Editing an antibody Fv against a response regulatory domain

A phenylalanine on a helix, with leucine and valine close by, marked the site on the target, a response regulatory domain-containing protein from Acidobacteriota. All structures and binding effects here were computational predictions, with no experimental measurement behind them.

Target: MSTRPRRDRPLVLIVDDDLASRELLASYLEPEGYAVVIVSSGTAAIEEARRLLPDLVVTDVLMPGHGGLQTLFVLRNMPETSEIPAIVVSGISPRILDLMPAAAYLVKPVERQKFVETVLNCLNFPSAKKPDRLPH

Starting Fv: VH: QVQLVQSEAEVKKPGSSVKVSCKASGGSFDFDIISWVRQAPGQGLEWMGGIIPLFDIANYAQKFQGRVTITADKSTSTAYMELSSLRSEDTAVYYCARNDGGGFTPFGNMLAYWGQGTLVTVSS VL: DIQMTQSPSSLSASVGDRVTITCRASQSISLGLNWYQQKPGKAPKLLIYAASTLQSGVPSRFSGSGSGTDFTLTISSLQPEDFATYYCQQGYFRLLTFGQGTKVEIK

Structure prediction before any mutation:
């Protein structure tokens, strides 16, 4: 429950309600040897994150009806998922994104090489991207 | 319209427990975080803890760890706060509050909607 | 725990005055600061969230600024209905904390 599974292939959870966007991101990651799970809503993302304890979450910020930011907020409020790094993908200005406690921010349209490098970075250096998780 | 309706005021003896209810209507109950905040007479606001009802995950302020239990019943859209081993210093108004029912802010938990408050008086 | 320190603890002002209240966090909370107004016998009311965003229905004379550790609530022209106690609150971290409050009184 609180301990993430050991994996040969890192598991990436992609949260995006836009079919083209999530298929594109998955197509970038699968050839690189990642396992990918795709969900289209915040509720499903939280359920799958609790069940699977992915190594990384990739989420769109501005999904209709709220999902990506709400999803990250809830995950950070659960001890078992609070340490999972997140990449935020957005079609809007990064000014709002600079203030979020996420491992990285990417602006749509997402370039393959930059995305793959960003994912690798977040998986290799996850602790540098998280805010303080708990006060003492 | 989002509303939070709390149970009635209570008078309690030292050493006993109190359980305050908070019934939510309007908006989405399950996905929210329901917080409990207290205010002693003439004093400031003090966050006690909160719960994510969909996942039954509660967080508690260190001051109340071990004395407070926060629960939720999704079928009735009701959150509960139980405070045990009451002392006279626990005399306060107890509020439930929730974030913006349909959405979180990207920058953290805000308490957009508040219950009317429940006065708990602990007298010896 | 994150400590939130408000200044001043109380102030006296006249209708029409510009009022400024500050809030300092013991560590960075980004834009995760909210402001509340509370009148005697009533529940607190959210005024400002995300440091500077006005809640719906809040008069434009209220404004907020700041990020990181230092935040300010400003009332540009104090009205009779603004005499109340004001609280800041951080919600950036999982465990929420309030400032101690600032009481604004009529001179």
């Amino acid at each position: 429950m609180s301990t993430r599974p050991r994996r040969d292939r890192p598991l990436v959870l992609i949260v995006d309600d836009d079919l083209a966007s999530r298929e594109l991101l998955a197509s970038y990651l699968e050839p690189e040897g990642y396992a990918v799970v795709i969900v289209s809503s915040g509720t499903a993302a939280i359920e799958e994150a609790r069940r699977l304890l992915p190594d990384l979450v990739v989420t769109d910020v501005l999904m209709p009806g709220h999902g990506g930011l709400q999803t990250l907020f809830v995950l950070r409020n659960m001890p078992e998922t609070s340490e999972i790094p997140a990449i935020v993908v957005s079609g809007i200005s990064p000014r709002i994104l600079d203030l979020m406690p996420a491992a990285a921010y990417l602006v749509k349209p997402v370039e393959r090489q930059k995305f793959v490098e960003t994912v690798l970075n977040c998986l290799n250096f996850p602790s540098a991207k998280k805010p303080d998780r708990l006060p003492h | 319209q989002v509303q939070l309706v709390q149970s009635e005021a209570e008078v309690k003896k030292p050493g006993s427990s109190v359980k305050v209810s908070c019934k939510a209507s309007g908006g989405s109950f399950d996905f929210d975080i329901i917080s409990w905040v207290r205010q002693a007479p003439g004093q400031g606001l003090e966050w006690m803890g909160g719960i994510i009802p969909l996942f039954d995950i509660a967080n508690y302020a260190q001051k109340f760890q071990g004395r407070v239990t926060i629960t939720a019943d999704k079928s009735t859209s009701t959150a509960y706060m139980e405070l045990s081993s009451l002392r006279s210093e626990d005399t306060a108004v107890y509020y439930c509050a929730r974030n913006d029912g349909g959405g979180f802010t990207p920058f953290g938990n805000m308490l957009a909607y508040w219950g009317q408050g429940t006065l708990v008086t602990v007298s010896s | 725990d994150i400590q939130m320190t408000q200044s001043p603890s109380s102030l006296s002002a006249s209708v029409g005055d510009r009022v400024t209240i500050t809030c300092r966090a013991s560590q960075s909370i980004s834009l995760g600061l909210n402001w509340y107004q509370q009148k005697p016998g009533k529940a607190p009311k959210l005024l400002i969230y995300a440091a500077s965003t006005l809640q719906s229905g809040v008069p434009s004379r209220f404004s907020g600024s700041g990020s990181g550790t230092d935040f300010t609530l400003t009332i540009s022209s104090l009205q009779p209905e603004d005499f109340a106690t004001y609280y800041c609150q951080q919600g950036y971290f999982r465990l929420l904390t309030f400032g101690q409050g600032t009481k604004v009184e009529i001179k």

Binder residues are prefixed HC (heavy chain) or LC (light chain) and numbered sequentially along each chain; unprefixed residues belong to the target. At the start, HC I33, HC F104 and HC N109 surrounded that phenylalanine, F73. A script applied each set of edits to the working design, the best one so far.

Design 1 made HC G102D and HC N109R, and the predicted effect on binding, judged against the start, was a reduction. In CDR-H3, HC G102 had grazed Q70 and HC N109 had rested against F73. Charges may have fitted poorly there, but the complex could not be modelled reliably. Both edits were dropped.

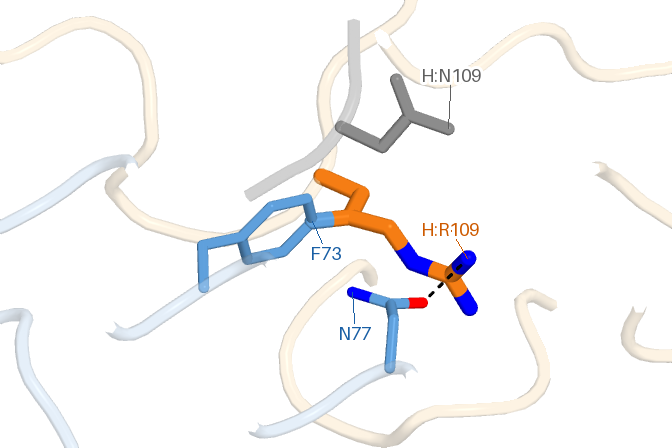
HC N109R near target F73 and N77, with the old side chain gray, the new one orange and target residues blue. In every panel, a dashed line is a polar contact in that particular model; the text goes by what most predictions agree on, which may be fewer bonds.

Design 2 made LC Y92F and LC L95M in CDR-L3, with a negative effect on predicted binding. LC Y92 had lain against P101 and P131, while LC L95 had no stable contact. The new placement was too uncertain to show which edit mattered, and neither was kept.

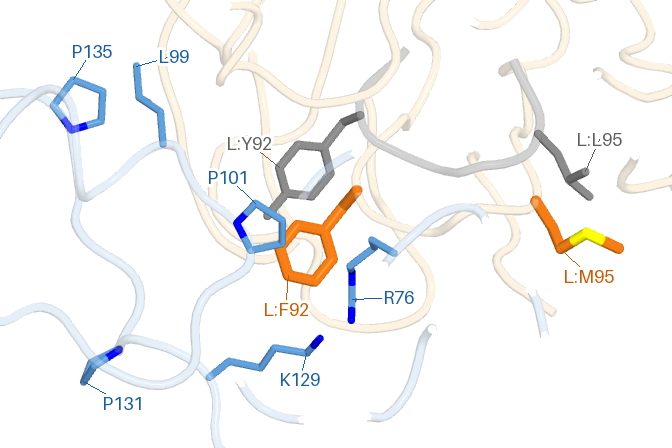
LC Y92F and LC L95M with target R76, L99, P101 and P131.

Once design 3 introduced HC F55Y, the modelled interaction was strengthened. This CDR-H2 ring retained I46, V74 and M78 but lost E47 and R50. Tyrosine may have suited a greasy patch with a polar rim, although fewer contacts and no new hydrogen bond left the gain unexplained. This became the working design.

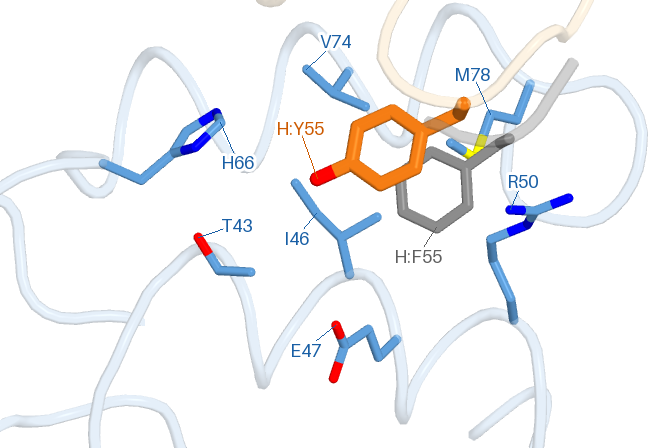
HC F55Y with target I46, E47, R50, V74 and M78.

With HC Y55S, HC I57L and LC F93M, design 4 was predicted to bind far less avidly. Serine removed the ring covering I46, V74 and M78, a plausible cost, and HC I57 had met R50 and M78. LC F93 had no lasting contact by then. No dependable complex emerged, and the set was discarded.

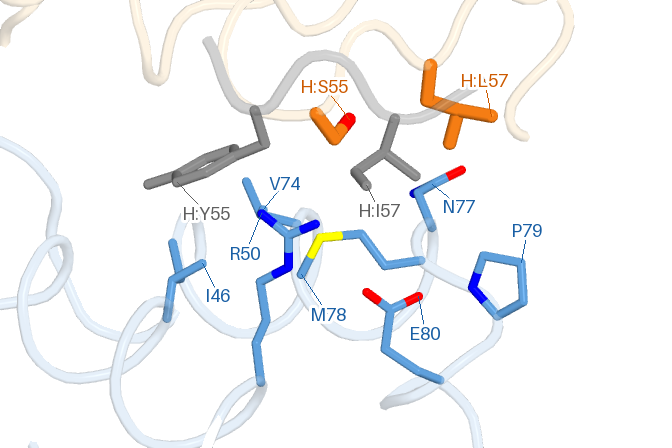
HC Y55S and HC I57L with target I46, R50, V74 and M78.

Design 5 combined HC F31Y, HC G103T and LC F93S, and the computed effect was an improvement over the working design. The HC 31 ring in CDR-H1 kept H66 and lost Q70. The other two positions had no regular partner before or after. The contacts did not account for the gain, and all three edits went forward.

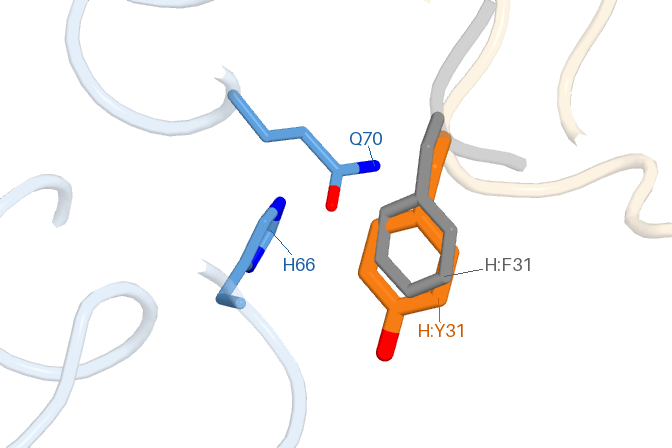
HC F31Y with target H66 and Q70.

The effect of LC S30R in design 6 was predicted to be about neutral. The serine had by then no consistent contact, whereas arginine reached from CDR-L1 to hydrogen-bond with the M100 backbone. HC F107 meanwhile lost M100 and P101, perhaps cancelling the benefit. The working design stood.

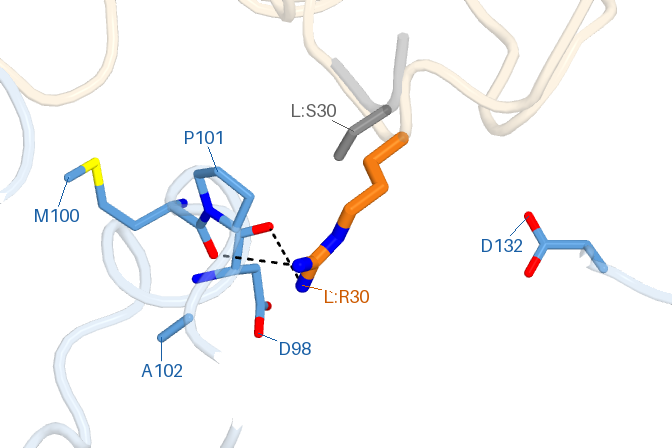
LC S30R with target D98, M100, P101 and D132.

Once design 7 introduced HC P106N, the modelled interaction was undermined. Proline had sat against M100, and asparagine found no regular partner. The edit probably cost both a nonpolar contact and some CDR-H3 rigidity, so proline stayed.

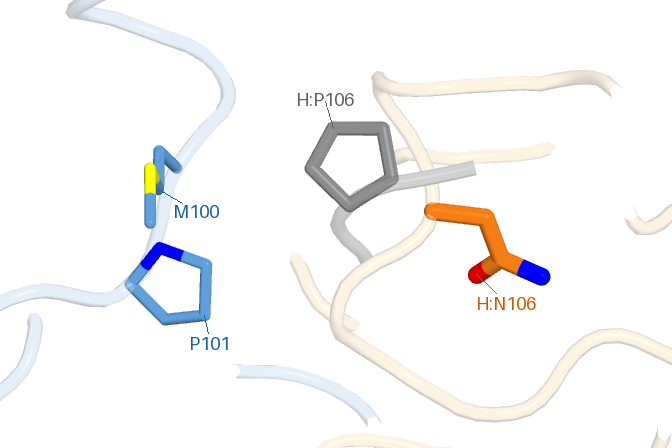
HC P106N with target M100 and P101.

With HC I52T, HC Y55F and LC Y92W, design 8 was expected to bind much less avidly. HC I52 had touched N77, and HC Y55 the I46 patch. LC Y92 had met P101 and hydrogen-bonded through its backbone to R76. The new complex was too uncertain to read, though reversing the gain of design 3 may have contributed. Nothing was kept.

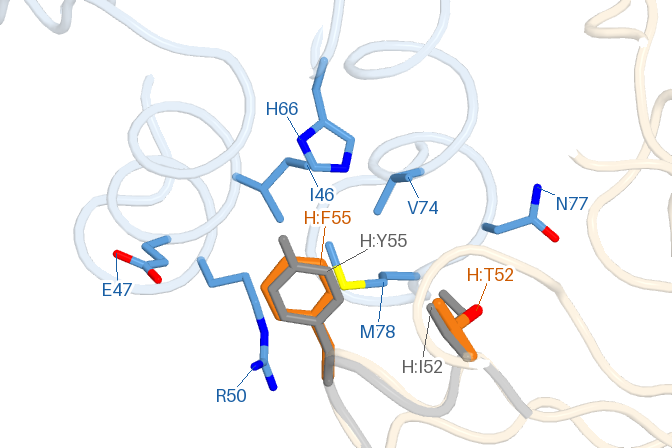
HC Y55F and HC I52T with target I46, V74, N77 and M78.

Design 9 made HC Y31Q, and its predicted effect against the working design was a reduction in binding. Tyrosine had leaned on H66, while glutamine only brushed H66 and Q70. HC Y55 gained a hydrogen bond to H66 but lost M78, and HC F107 lost P101. A flexible amide apparently could not replace the broad ring, which was retained.

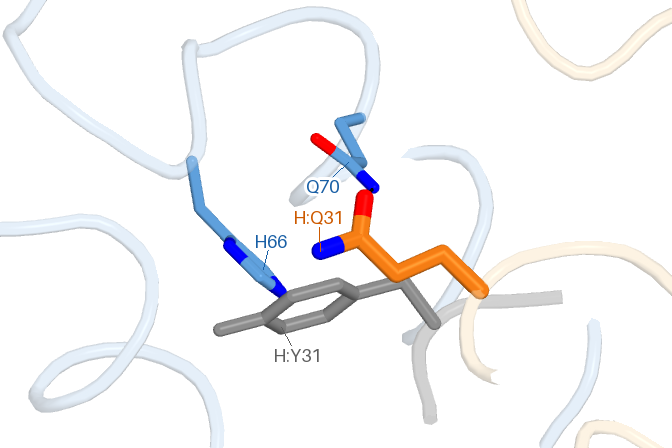
HC Y31Q with target H66 and Q70.

Design 10 combined HC F29S, HC F104L and LC L31K, with a positive effect on computed binding. HC 104 traded Q70 and F73 for L69, a reasonable nonpolar partner for leucine. LC 31 gave up L99, and HC 29 remained without a stable contact. Elsewhere, HC D30 settled against H66 and LC Y92 against R76. No edit could be credited alone, and all three entered the working design.

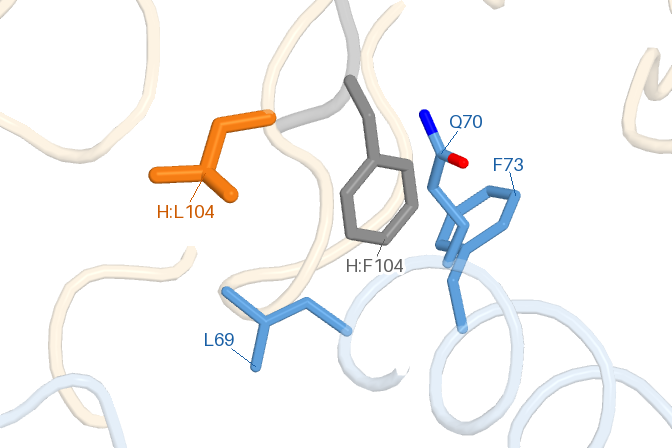
HC F104L with target L69, Q70 and F73.

Once design 11 introduced HC Y55W, HC T105M and LC R94N, the predicted interaction was severely undermined. Tryptophan added T43 and R50 to the tyrosine's contacts, and HC 105 still only skimmed F73. The shorter LC N94 kept N77 but lost P79 and the hydrogen bond to S82. That loss or the bulkier ring may have outweighed new hydrogen bonds from HC Y31 to H66 and HC N109 to N77. The set was dropped.

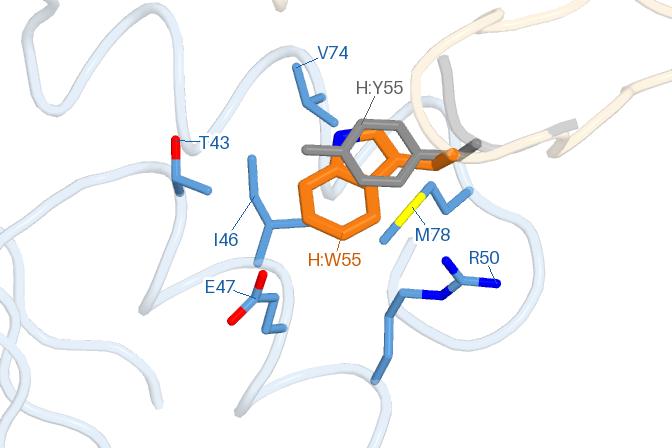
HC Y55W with target T43, I46, R50, V74 and M78.

With LC S30R, design 12 was predicted to bind much as the working design did. Arginine again replaced an unengaged serine and bonded to the M100 backbone, and HC I57 picked up R50. These additions seemed to count for little, and the edit was not adopted.

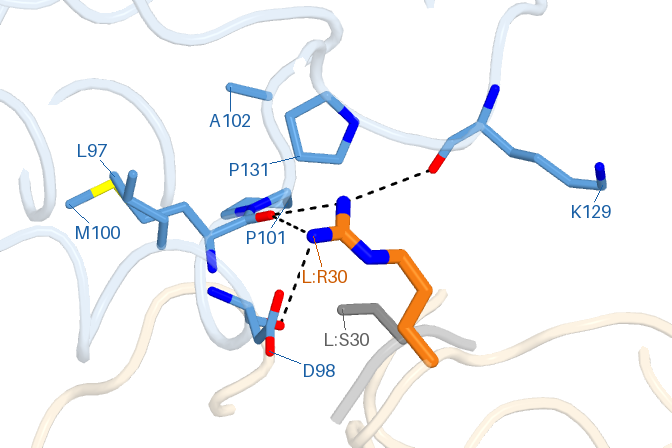
LC S30R with target L97, D98, M100 and P101.

Design 13 paired HC I52L with LC S30R, and the predicted effect on binding was an improvement. HC 52 went from resting on N77 to lightly touching V74 and N77. LC R30, unlike the serine, hydrogen-bonded to the L97 and M100 backbones and formed a salt bridge with D132. HC Y31 gained a hydrogen bond to H66 and LC K31 met D98, while HC I33 lost N77. Since arginine alone had been neutral, the leucine may have let the Fv settle where arginine could engage fully. Both edits were carried forward.

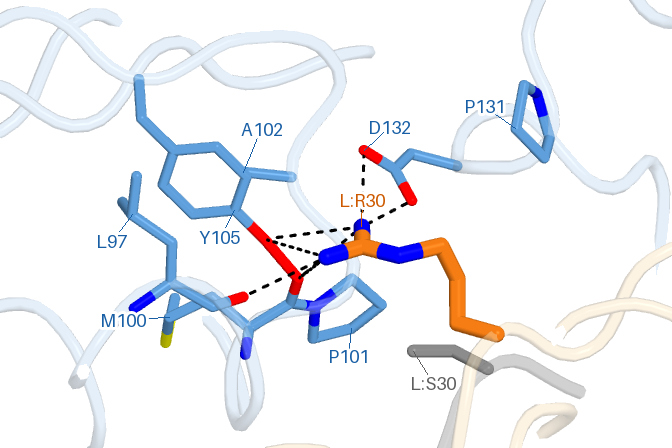
LC S30R with target L97, M100 and D132.

Design 14 made HC L54Q, HC Y55W and LC R94Q, with a strongly negative effect on modelled binding. HC 54 lost its faint contact with H66, tryptophan missed M78, and LC Q94 kept only N77. The pattern echoed design 11, but again the ring and arginine edits could not be separated. All were discarded.

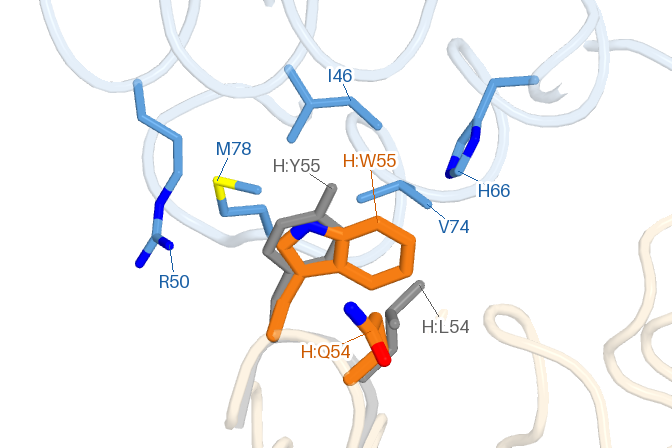
HC Y55W and HC L54Q with target I46, H66, V74 and M78.

Once design 15 introduced HC Y55S, HC L104Y and HC F107N, the computed interaction was greatly weakened. Serine held only M78, and HC Y104 loosened the contact with L69 and Q70. HC N107 merely grazed L99, where phenylalanine had covered D98, L99 and P101. The Fv shifted, and a new hydrogen bond from the HC T103 backbone to Q70 apparently could not repay the lost nonpolar burial. The working design stood.

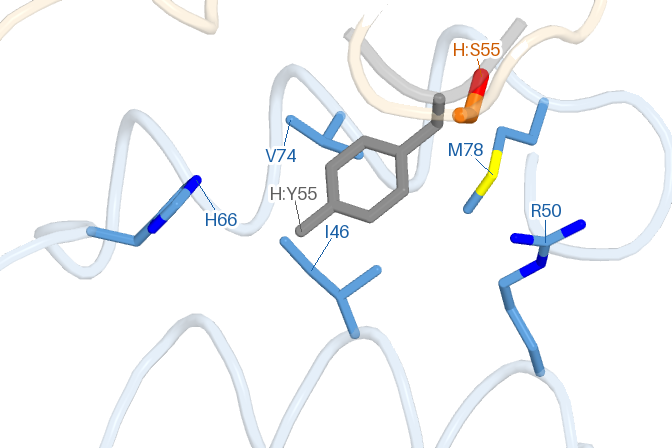
HC Y55S with target I46, V74 and M78.

With HC N109F, LC Y92P and LC R94Y, design 16 was predicted to bind far less avidly. HC N109 had no persistent contact, but LC Y92 had engaged R76 and P101, and LC R94 had held N77, P79 and S82. Proline could have distorted CDR-L3, though no trustworthy model emerged to show it. These edits were dropped.

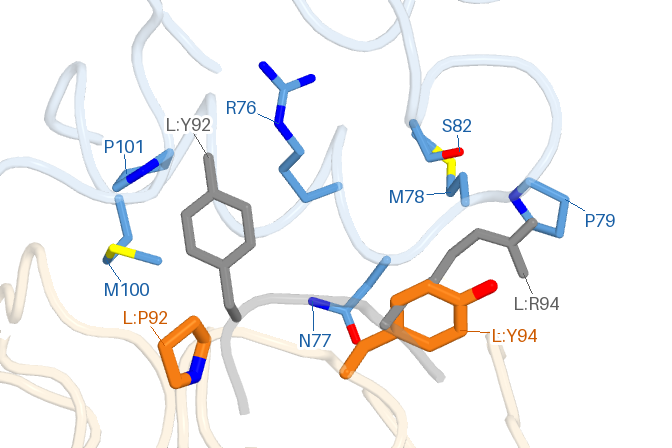
LC R94Y and LC Y92P with target R76, N77, P79, S82 and P101.

Design 13 was the best overall, with a confidently modelled interface and far better predicted binding than the start. It carried HC F29S, HC F31Y, HC I52L, HC F55Y, HC G103T, HC F104L, LC S30R, LC L31K and LC F93S.

Final Fv: VH: QVQLVQSEAEVKKPGSSVKVSCKASGGSSDYDIISWVRQAPGQGLEWMGGILPLYDIANYAQKFQGRVTITADKSTSTAYMELSSLRSEDTAVYYCARNDGGTLTPFGNMLAYWGQGTLVTVSS VL: DIQMTQSPSSLSASVGDRVTITCRASQSIRKGLNWYQQKPGKAPKLLIYAASTLQSGVPSRFSGSGSGTDFTLTISSLQPEDFATYYCQQGYSRLLTFGQGTKVEIK

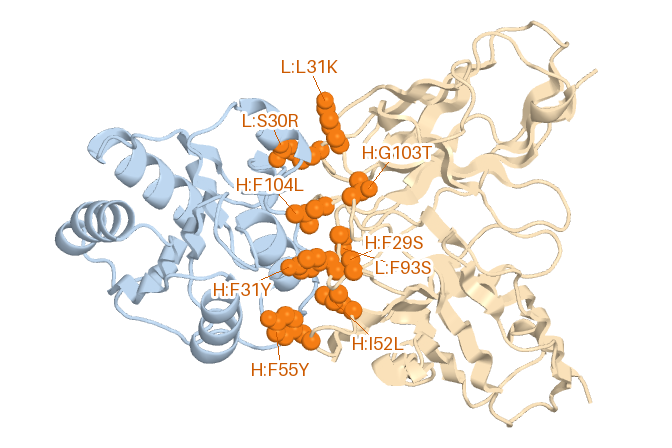
The whole final complex, with the target pale blue, the binder pale orange and side chains that differ from the start as orange spheres.

The predictions favored ring and aliphatic side chains over the target's nonpolar patches. Single edits supported tyrosine over phenylalanine at HC 55, facing I46, V74 and M78; tyrosine over glutamine at HC 31, facing H66; and proline over asparagine at HC 106, beside M100. The best model also placed HC Y31 and HC I33 on F73, HC L104 on L69, and HC F107 and LC Y92 at P101.

At the polar margins, the models favored long basic side chains: LC R94 reaching S82, and LC R30 reaching D132 and exposed backbone, the latter helpful only alongside HC L52. They argued against swapping contacting rings for smaller polar residues. Serine or tryptophan at HC 55, charges at HC 102 and HC 109, and replacements of LC Y92 or LC R94 appeared only in designs predicted to bind worse, though always with other edits, so their individual costs remained uncertain.